Client: The target is a ParE-like toxin domain protein from a bacterial type II toxin-antitoxin system, and the binder is a nanobody.

Target sequence: MYEIFLTNTANKSQKKLDKPLRLKIKDSLTQIANDPEGLGEKLTSPLTNIYSHHIKYTGKEFRIAYSIDTDNLIVIVHLIAAHENFYKKLKLLIDR

Starting nanobody: EVQLVESGGGVVQPGRSLRLSCAASGFTISDNVPHWVRQAPGKGLEWIGNIRRTGSTNYNPSLKSLVTISRDDSTNTLYLQMNSLRAEDTAIYYCAKSDFNIVVPGSVGFLDYWGKGTLVTVSS

Predicted structure:
């Protein structure tokens, strides 16, 4: 079982969301902790080593971007955002 | 089945130190990421910190200088050491955990199991 870390950015993003969506995110994080490599889609360059898991909510799509440290059994969640802004925000976080 | 029981609260003078305990049953504390959370009168829940399975700790930055979290694996017990207590530290203190090992600073919405809490009153 992996430990799940939220970055400050990811934590702040999920706090802004309504409670039903936060519960769906919690269920997704539970699944990611059990099988992070099997559950998410691995993103392509320049977002190498980043996985994305999607959530449908009220006709909209939200995504969880995460990386995996298999040696230490850690998942780092970098971003939780709606699909429309997801890749722009993620590129800004990773380019630092 | 999963139970968390806090103890060690009471009335304490400002400037003193206090150690709270959380006895865990129904799960092994060293296989989990347990958390401390507090609630001051009339205020919302405030996350204090956690201890990872590795023994590493994470703290709320605003409380980091006040608190130390530790555990004793042989007694399956979590501890919160608080130093230089002030009146504003008066609160009910809870230990809590989720069904998975989440390290989420400042978000108590992921915590599934809670103790009943122990009251700490810092009174001059």
């Amino acid at each position: 079982m992996y430990e799940i870390f939220l970055t400050n950015t990811a934590n702040k993003s999920q706090k802004k969301l309504d409670k039903p969506l936060r519960l769906k995110i919690k269920d997704s994080l539970t699944q990611i902790a059990n099988d992070p490599e099997g559950l998410g889609e691995k993103l392509t360059s320049p977002l190498t080593n980043i996985y994305s898991h999607h959530i449908k909510y009220t006709g909209k799509e939200f995504r969880i971007a995460y990386s995996i440290d298999t040696d230490n059994l850690i998942v780092i969640v970098h971003l939780i955002a709606a699909h429309e802004n997801f890749y722009k925000k993620l590129k800004l976080l990773i380019d630092r | 089945e999963v139970q968390l029981v806090e103890s060690g609260g009471g009335v304490v003078q400002p400037g003193r130190s206090l150690r709270l305990s959380c006895a865990a049953s129904g799960f092994t504390i060293s296989d989990n990421v347990p958390h401390w959370v507090r609630q001051a009168p009339g205020k919302g829940l405030e996350w204090i910190g956690n201890i990872r399975r590795t023994g590493s700790t994470n703290y709320n930055p605003s409380l980091k200088s006040l608190v130390t979290i530790s555990r004793d694996d042989s007694t399956n017990t979590l501890y919160l050491q608080m130093n230089s207590l002030r009146a504003e530290d008066t609160a009910i203190y809870y230990c809590a955990k989720s069904d998975f090992n989440i390290v989420v600073p400042g978000s108590v919405g992921f915590l599934d199991y809670w103790g009943k809490g122990t009251l700490v009153t810092v009174s001059s």

Where is the site?

Consultant: It centres on the target's N-terminal strand and the neighbouring helices. Every structure here is predicted, and every binding outcome is computed from those structures rather than measured. Numbering is sequential along each chain, with no antibody scheme.

The nanobody's CDR3 pairs its backbone with target I4 through N101 and V103, while its F100 and F110 rest against the helices around target L29. Binder R52 and R53, in CDR2, form salt bridges with target E3, as binder D112 does with target K26. Each variant is compared with the template, meaning the best design so far.

Client: Assume V103→D and G106→Y are introduced. Is binding predicted to drop?

Consultant: Yes, it's predicted to drop. In the template, binder V103 lies against target F5, and binder G106 grazes target N11 and K15. The variant has no reliable placement, so its contacts are unknown. A charge beside an aromatic ring could be costly, as could bulk replacing glycine, but the effects can't be separated. Neither mutation is kept.

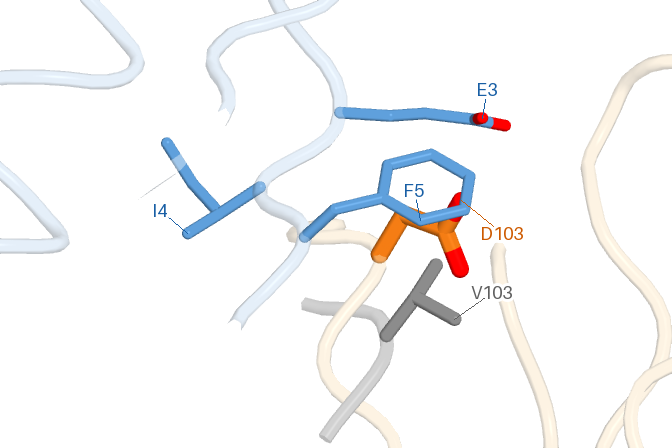
V103→D overlaid on the template's pose near target E3, I4 and F5, with the old side chain gray, the new one orange and target residues blue. Each close-up shows one of several predicted models, with close polar atoms joined by dashes; the text goes by what most predictions agree on, which may be fewer bonds.

Client: I'm tempted to drop G106→M from the panel. Would I miss a better binder?

Consultant: No, drop it; predicted binding declines. The glycine only brushes target N11 and K15, yet with methionine the complex becomes uncertain. This part of CDR3 may have little room, or may need a backbone shape that glycine adopts easily.

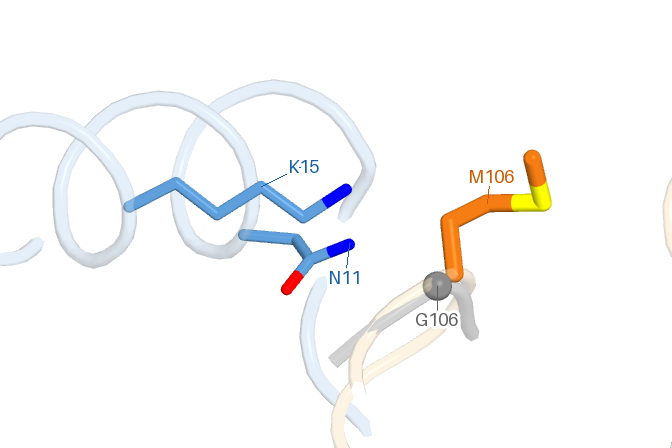
G106→M overlaid on the template's pose, beside target N11 and K15.

Client: Is binding lost with V103→F?

Consultant: No, it's predicted to be preserved. Phenylalanine keeps the contact with target F5 and the backbone hydrogen bond to I4, and extends the pairing to L6. Binder F110 also reaches target L6, but binder F100 leaves target I4 and L29. Gains and losses plausibly cancel, and the template stays.

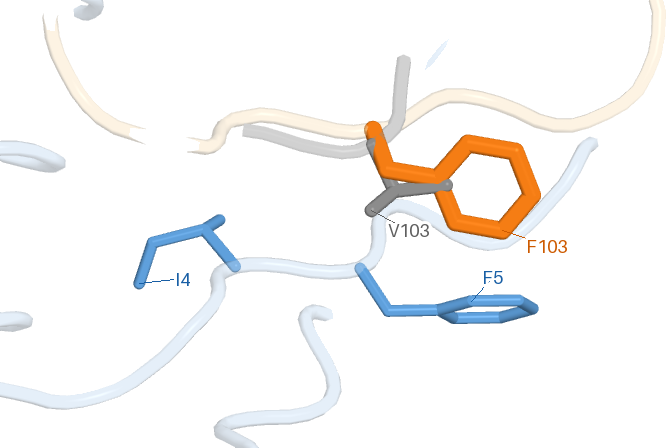
V103→F with target I4 and F5.

Client: Classify the effect of F100→Y with G106→Y on affinity: enhancing, neutral or detrimental?

Consultant: Detrimental, in the prediction, so neither is adopted. Binder F100 sits against target I4, L29 and T30, a largely nonpolar patch where a hydroxyl might lack a partner. But the variant can't be placed with confidence, and losing binder G106 could be enough to explain that.

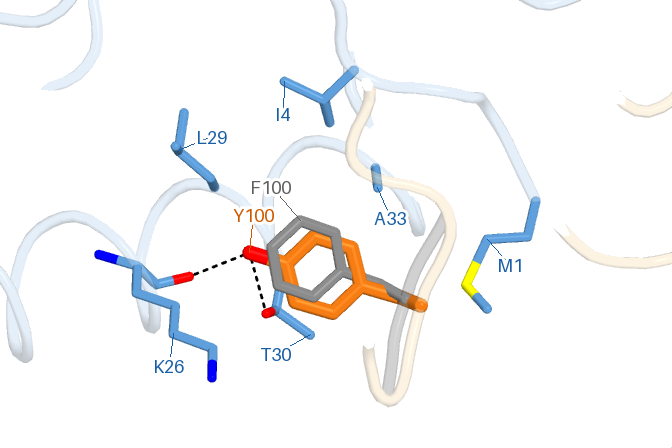
F100→Y among target M1, I4, K26, L29, T30 and A33.

Client: Does V103→F with G109→D improve binding?

Consultant: Yes, predicted binding improves greatly, and this becomes the template. Binder G109 has no stable partner, whereas aspartate lies against target N11 and K15, hydrogen-bonding to the first and forming a salt bridge with the second. Binder F103 again pairs with the backbone of target I4 and L6.

The pose shifts too: binder R52 bonds to the backbone of target N72, and binder P105 and F110 reach target F5 and L6 respectively, while binder F100 leaves target I4 and L29. Since V103→F alone is neutral, the aspartate probably drives the gain, at least alongside F103.

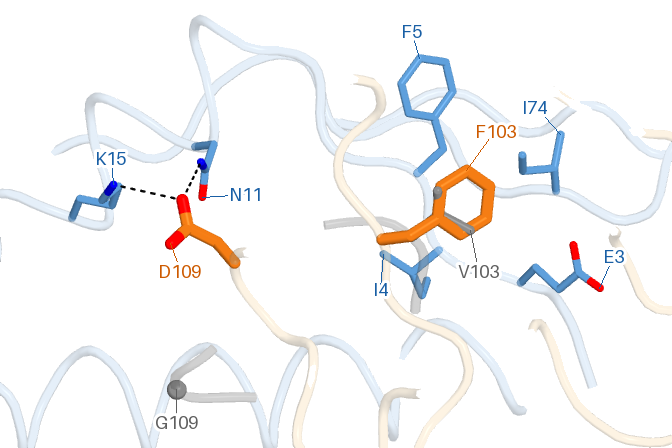
V103→F and G109→D with target E3, I4, F5, N11, K15 and I74.

Client: Is the D109→I variant expected to keep, gain or lose binding?

Consultant: It's expected to lose a great deal, so aspartate stays. Isoleucine touches target R22 instead of N11 and K15, and its side chain can supply neither a hydrogen bond nor a charge. Binder F110 also loses target L6 and Q14, and binder R52 loses target N72, suggesting that the aspartate steadies the wider interface.

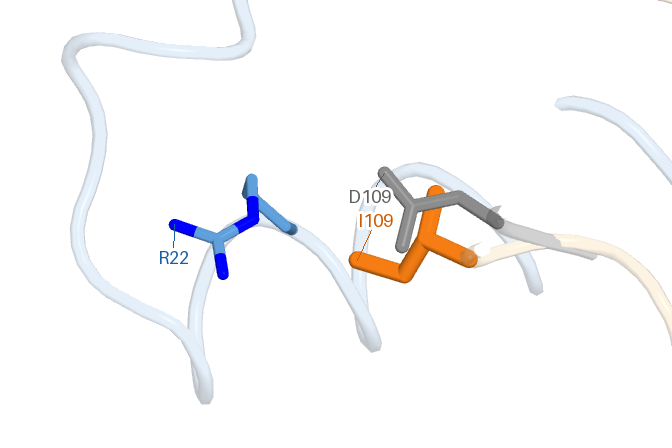
D109→I near target R22, with the template superimposed on the new pose.

Client: Assume D99→E is introduced. Is binding predicted to drop?

Consultant: No, it's predicted to rise, and E99 joins the template. The aspartate only skims target K26, and the longer glutamate has no persistent target contact. The contacts don't explain this gain.

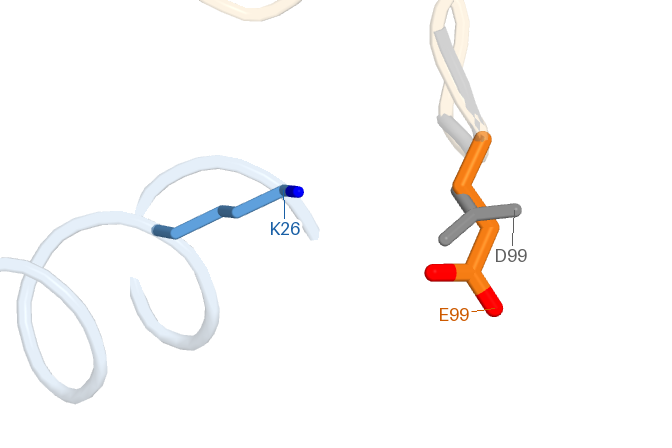
D99→E beside target K26.

Client: I'm inclined to leave out I102→S. Would I be overlooking a better binder?

Consultant: No, leave it out; predicted binding falls sharply. Binder I102 nestles against target I4 and L29, spanning strand and helix. With serine, no dependable pose emerges. A small polar side chain presumably leaves that hydrophobic patch unfilled.

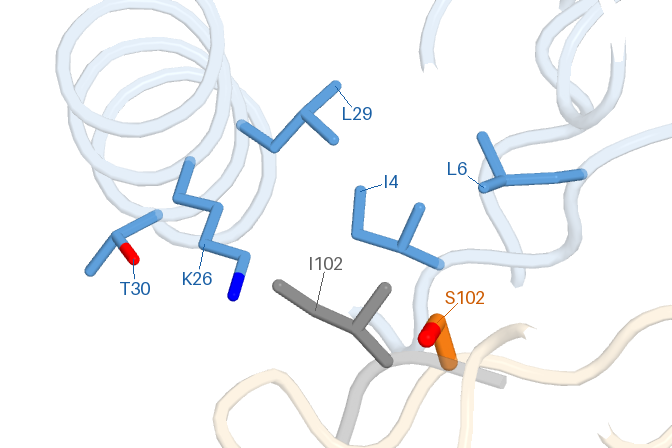
I102→S among target I4, L6, K26, L29 and T30.

Client: Is binding lost with F110→G?

Consultant: Yes, modelled binding declines steeply, so F110 remains. Its ring covers target L6, Q14, K26 and L29, while glycine holds on to nothing. Binder D109 also stops fitting closely against target N11 and K15, so the ring seems both to bury surface and to support its neighbour.

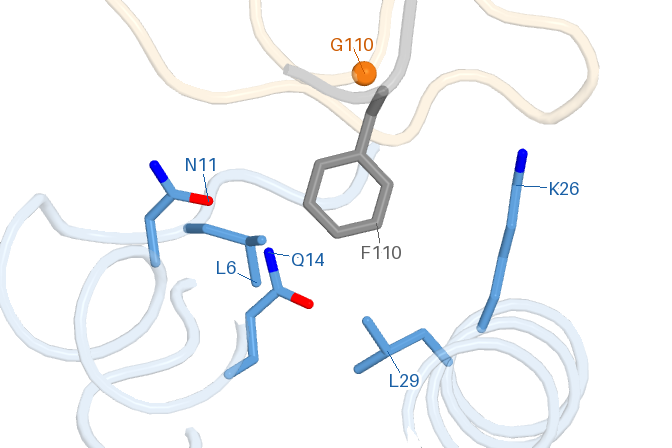
F110→G with target L6, N11, Q14, K26 and L29.

Client: How would you classify F100→R with S107→I: enhancing, neutral or detrimental?

Consultant: Strongly detrimental to predicted affinity, and neither is kept. In this template, binder F100 leans on target K26 and T30, and binder S107 just reaches target N11. The variant's placement is uncertain. Arginine might be repelled by that lysine, and isoleucine might crowd the loop, but either could be responsible.

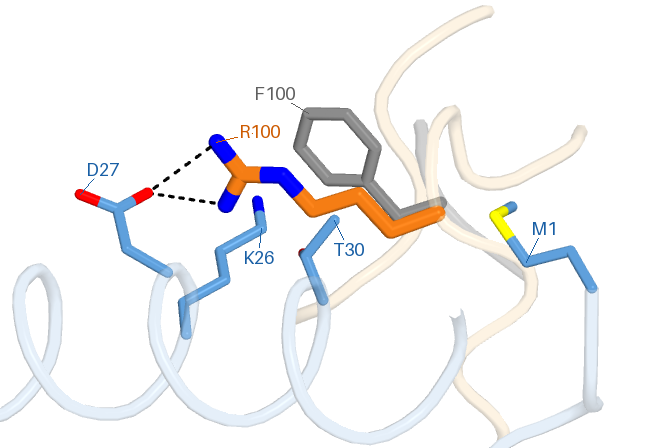
F100→R with target M1, K26, D27 and T30.

Client: Does N101→K improve binding?

Consultant: No, it makes predicted binding worse, so asparagine stays. Lysine retains the backbone bond to target I4 and adds contact with target E3, though without a salt bridge. The contacts give no clear cause. Perhaps another positive charge is unwelcome where binder R52 and R53 already engage that glutamate.

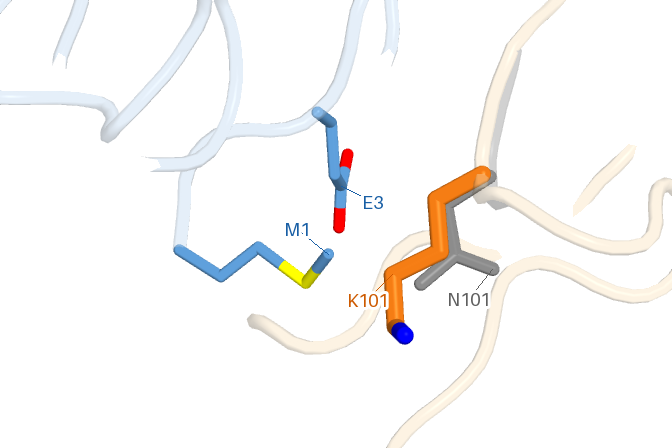
N101→K near target M1 and E3.

Client: Should I expect F103→P to keep, gain or lose binding?

Consultant: Expect a large loss, with the template unchanged. Binder F103 rests on target F5 and pairs with the backbone of I4 and L6. Proline lacks an amide hydrogen and restricts the backbone, so it probably disrupts that pairing, although there is no trustworthy pose to inspect.

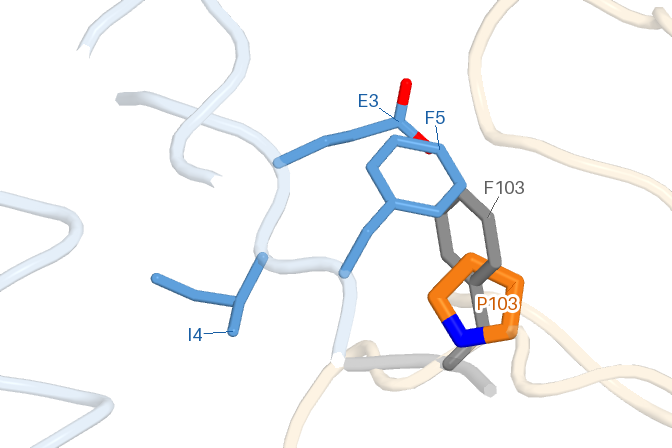
F103→P with target E3, I4 and F5.

Client: Suppose R52→Q is introduced. Is binding predicted to drop?

Consultant: No, it's predicted to stay level. Glutamine trades the salt bridge with target E3 for a hydrogen bond and gives up arginine's contacts with target I74 and N72. Its CDR2 neighbours may compensate: binder R53 bonds to the backbone of target L73, and binder T54 meets target N72. The template keeps arginine.

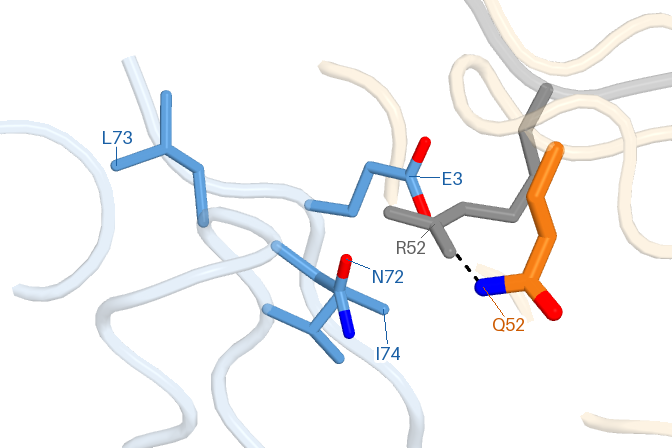
R52→Q with target E3, N72, L73 and I74.

Client: If I cut S107→L from the panel, do I miss a better binder?

Consultant: No, cut it; computed binding is far weaker. Serine hardly meets target N11, while leucine settles on target L6 and the pose moves. Binder F100 regains target I4 and L29, and binder F103 meets target E3, but binder R52 loses its close fit against target E3 and I74 and its bond to N72. The new hydrophobic contact appears to come at the expense of the overall fit.

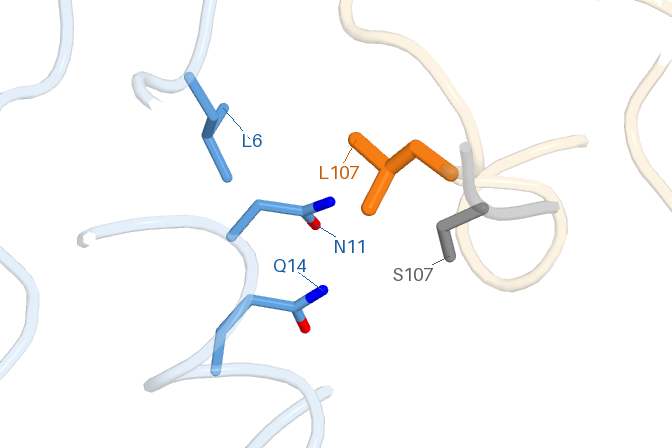
S107→L near target L6, N11 and Q14, with the template superimposed on the new pose.

Client: Is binding lost with I102→E and D112→T together?

Consultant: Yes, predicted binding declines severely, and neither carries forward. The first puts a charge where isoleucine meets target I4 and L29, and the second removes the charge that pairs with target K26. Both look unfavorable, but the variant has no convincing pose and their shares are unknown.

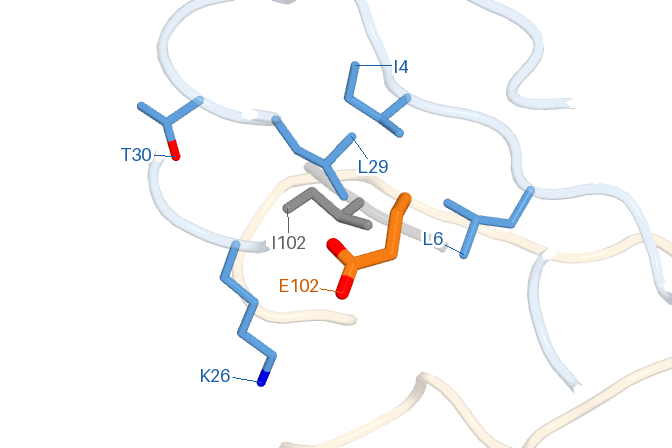
I102→E among target I4, L6, K26, L29 and T30.

Client: Classify F103→L: enhancing, neutral or detrimental?

Consultant: Predicted to be highly detrimental, so phenylalanine stays. Leucine still touches target F5 and pairs with L6, but the backbone bond to I4 disappears. Binder R52 also loosens against target E3 and loses N72. Valine matches phenylalanine in the starting design, so size alone is an unlikely explanation; leucine's shape may seat the strand less well.

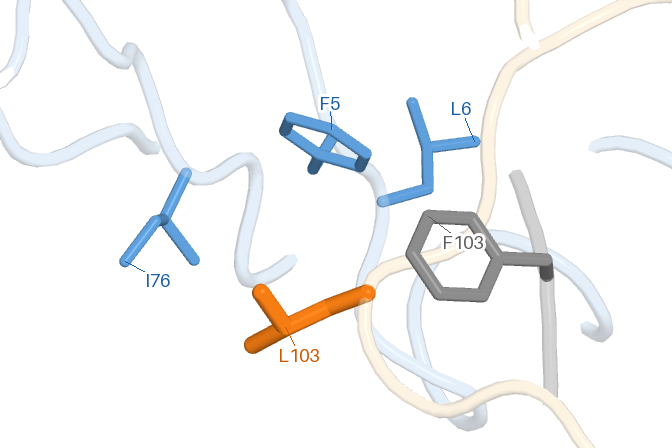
F103→L near target F5, L6 and I76, with the template superimposed on the new pose.

Client: Does F100→L with P105→A improve binding?

Consultant: No, modelled binding is worse, and the template stands. Leucine keeps phenylalanine's contact with target T30 but not K26. Alanine touches target F5 as proline does, and binder F103 gains target I74. The smaller side chains may bury less surface, though neither mutation can be singled out.

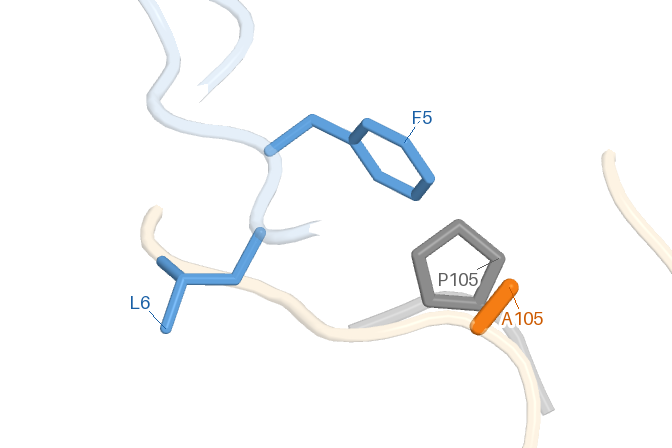
P105→A beside target F5 and L6.

Client: Is the P105→I variant expected to keep, gain or lose binding?

Consultant: It's expected to gain, and it becomes the template. Isoleucine, like proline, lies on target F5. Binder F103 picks up target I74, while binder V104 lets go of target L6. That I74 contact also appears in the previous variant, so it is no guarantee of improvement. A larger branched side chain may simply cover the target's ring better.

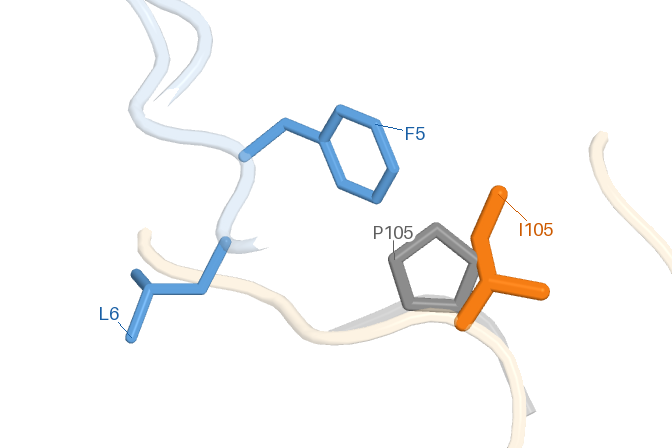
P105→I beside target F5 and L6.

Client: Assume V33→L and D109→F are introduced. Is binding predicted to drop?

Consultant: Yes, it's predicted to drop a long way, and neither is kept. In CDR1, valine sits against target E3, which leucine scarcely reaches. Phenylalanine abandons target N11 and K15 for R22, L23 and K26. Binder F103 exchanges contact with target I74 for I4, and binder V104 regains target L6. Given D109→I, losing the aspartate is a plausible cause, but V33→L may contribute.

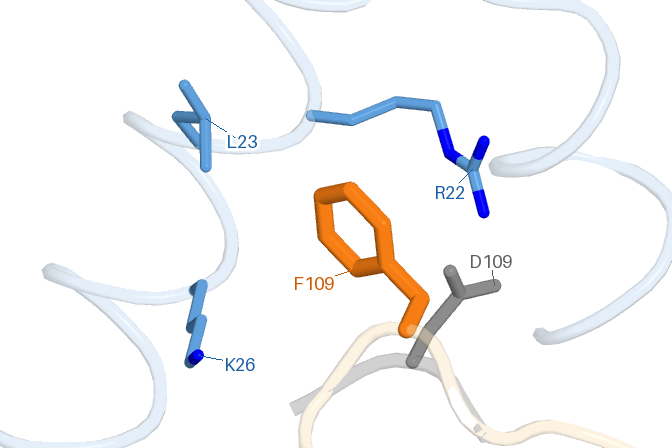
D109→F near target R22, L23 and K26, with the template superimposed on the new pose.

Client: Which design ranks best overall?

Consultant: The one carrying D99→E, V103→F, P105→I and G109→D. Its predicted binding is far better than that of the start, and its interface is modelled with confidence.

Its sequence: EVQLVESGGGVVQPGRSLRLSCAASGFTISDNVPHWVRQAPGKGLEWIGNIRRTGSTNYNPSLKSLVTISRDDSTNTLYLQMNSLRAEDTAIYYCAKSEFNIFVIGSVDFLDYWGKGTLVTVSS

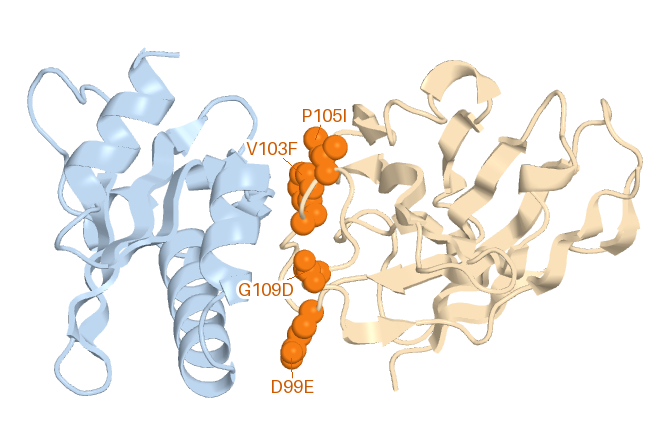
The whole final complex, with the target pale blue, the binder pale orange and side chains that differ from the start as orange spheres.

Client: What does this target want from a binder?

Consultant: The predictions favor a CDR3 that pairs with the backbone of target I4 and L6 through binder positions 101 and 103, with hydrophobic side chains around that pairing. Binder I102 covers target I4 and L29, binder F103 and I105 cover target F5, and binder F110 lies between the strand and helices.

Around that core, they favor complementary charges, above all binder D109 facing target N11 and K15. Binder D112 pairs with target K26, and binder R52 and R53 with target E3, although glutamine does about as well at 52. Glutamate is preferred at binder 99, for no evident reason.

On the binder, they disfavor polar residues at 102, proline or leucine at 103, hydrophobic residues at 109, lysine at 101 and stripping the ring from 110. They also favor keeping G106 and S107 small, since even positions that hardly touch the target can tolerate bulk poorly.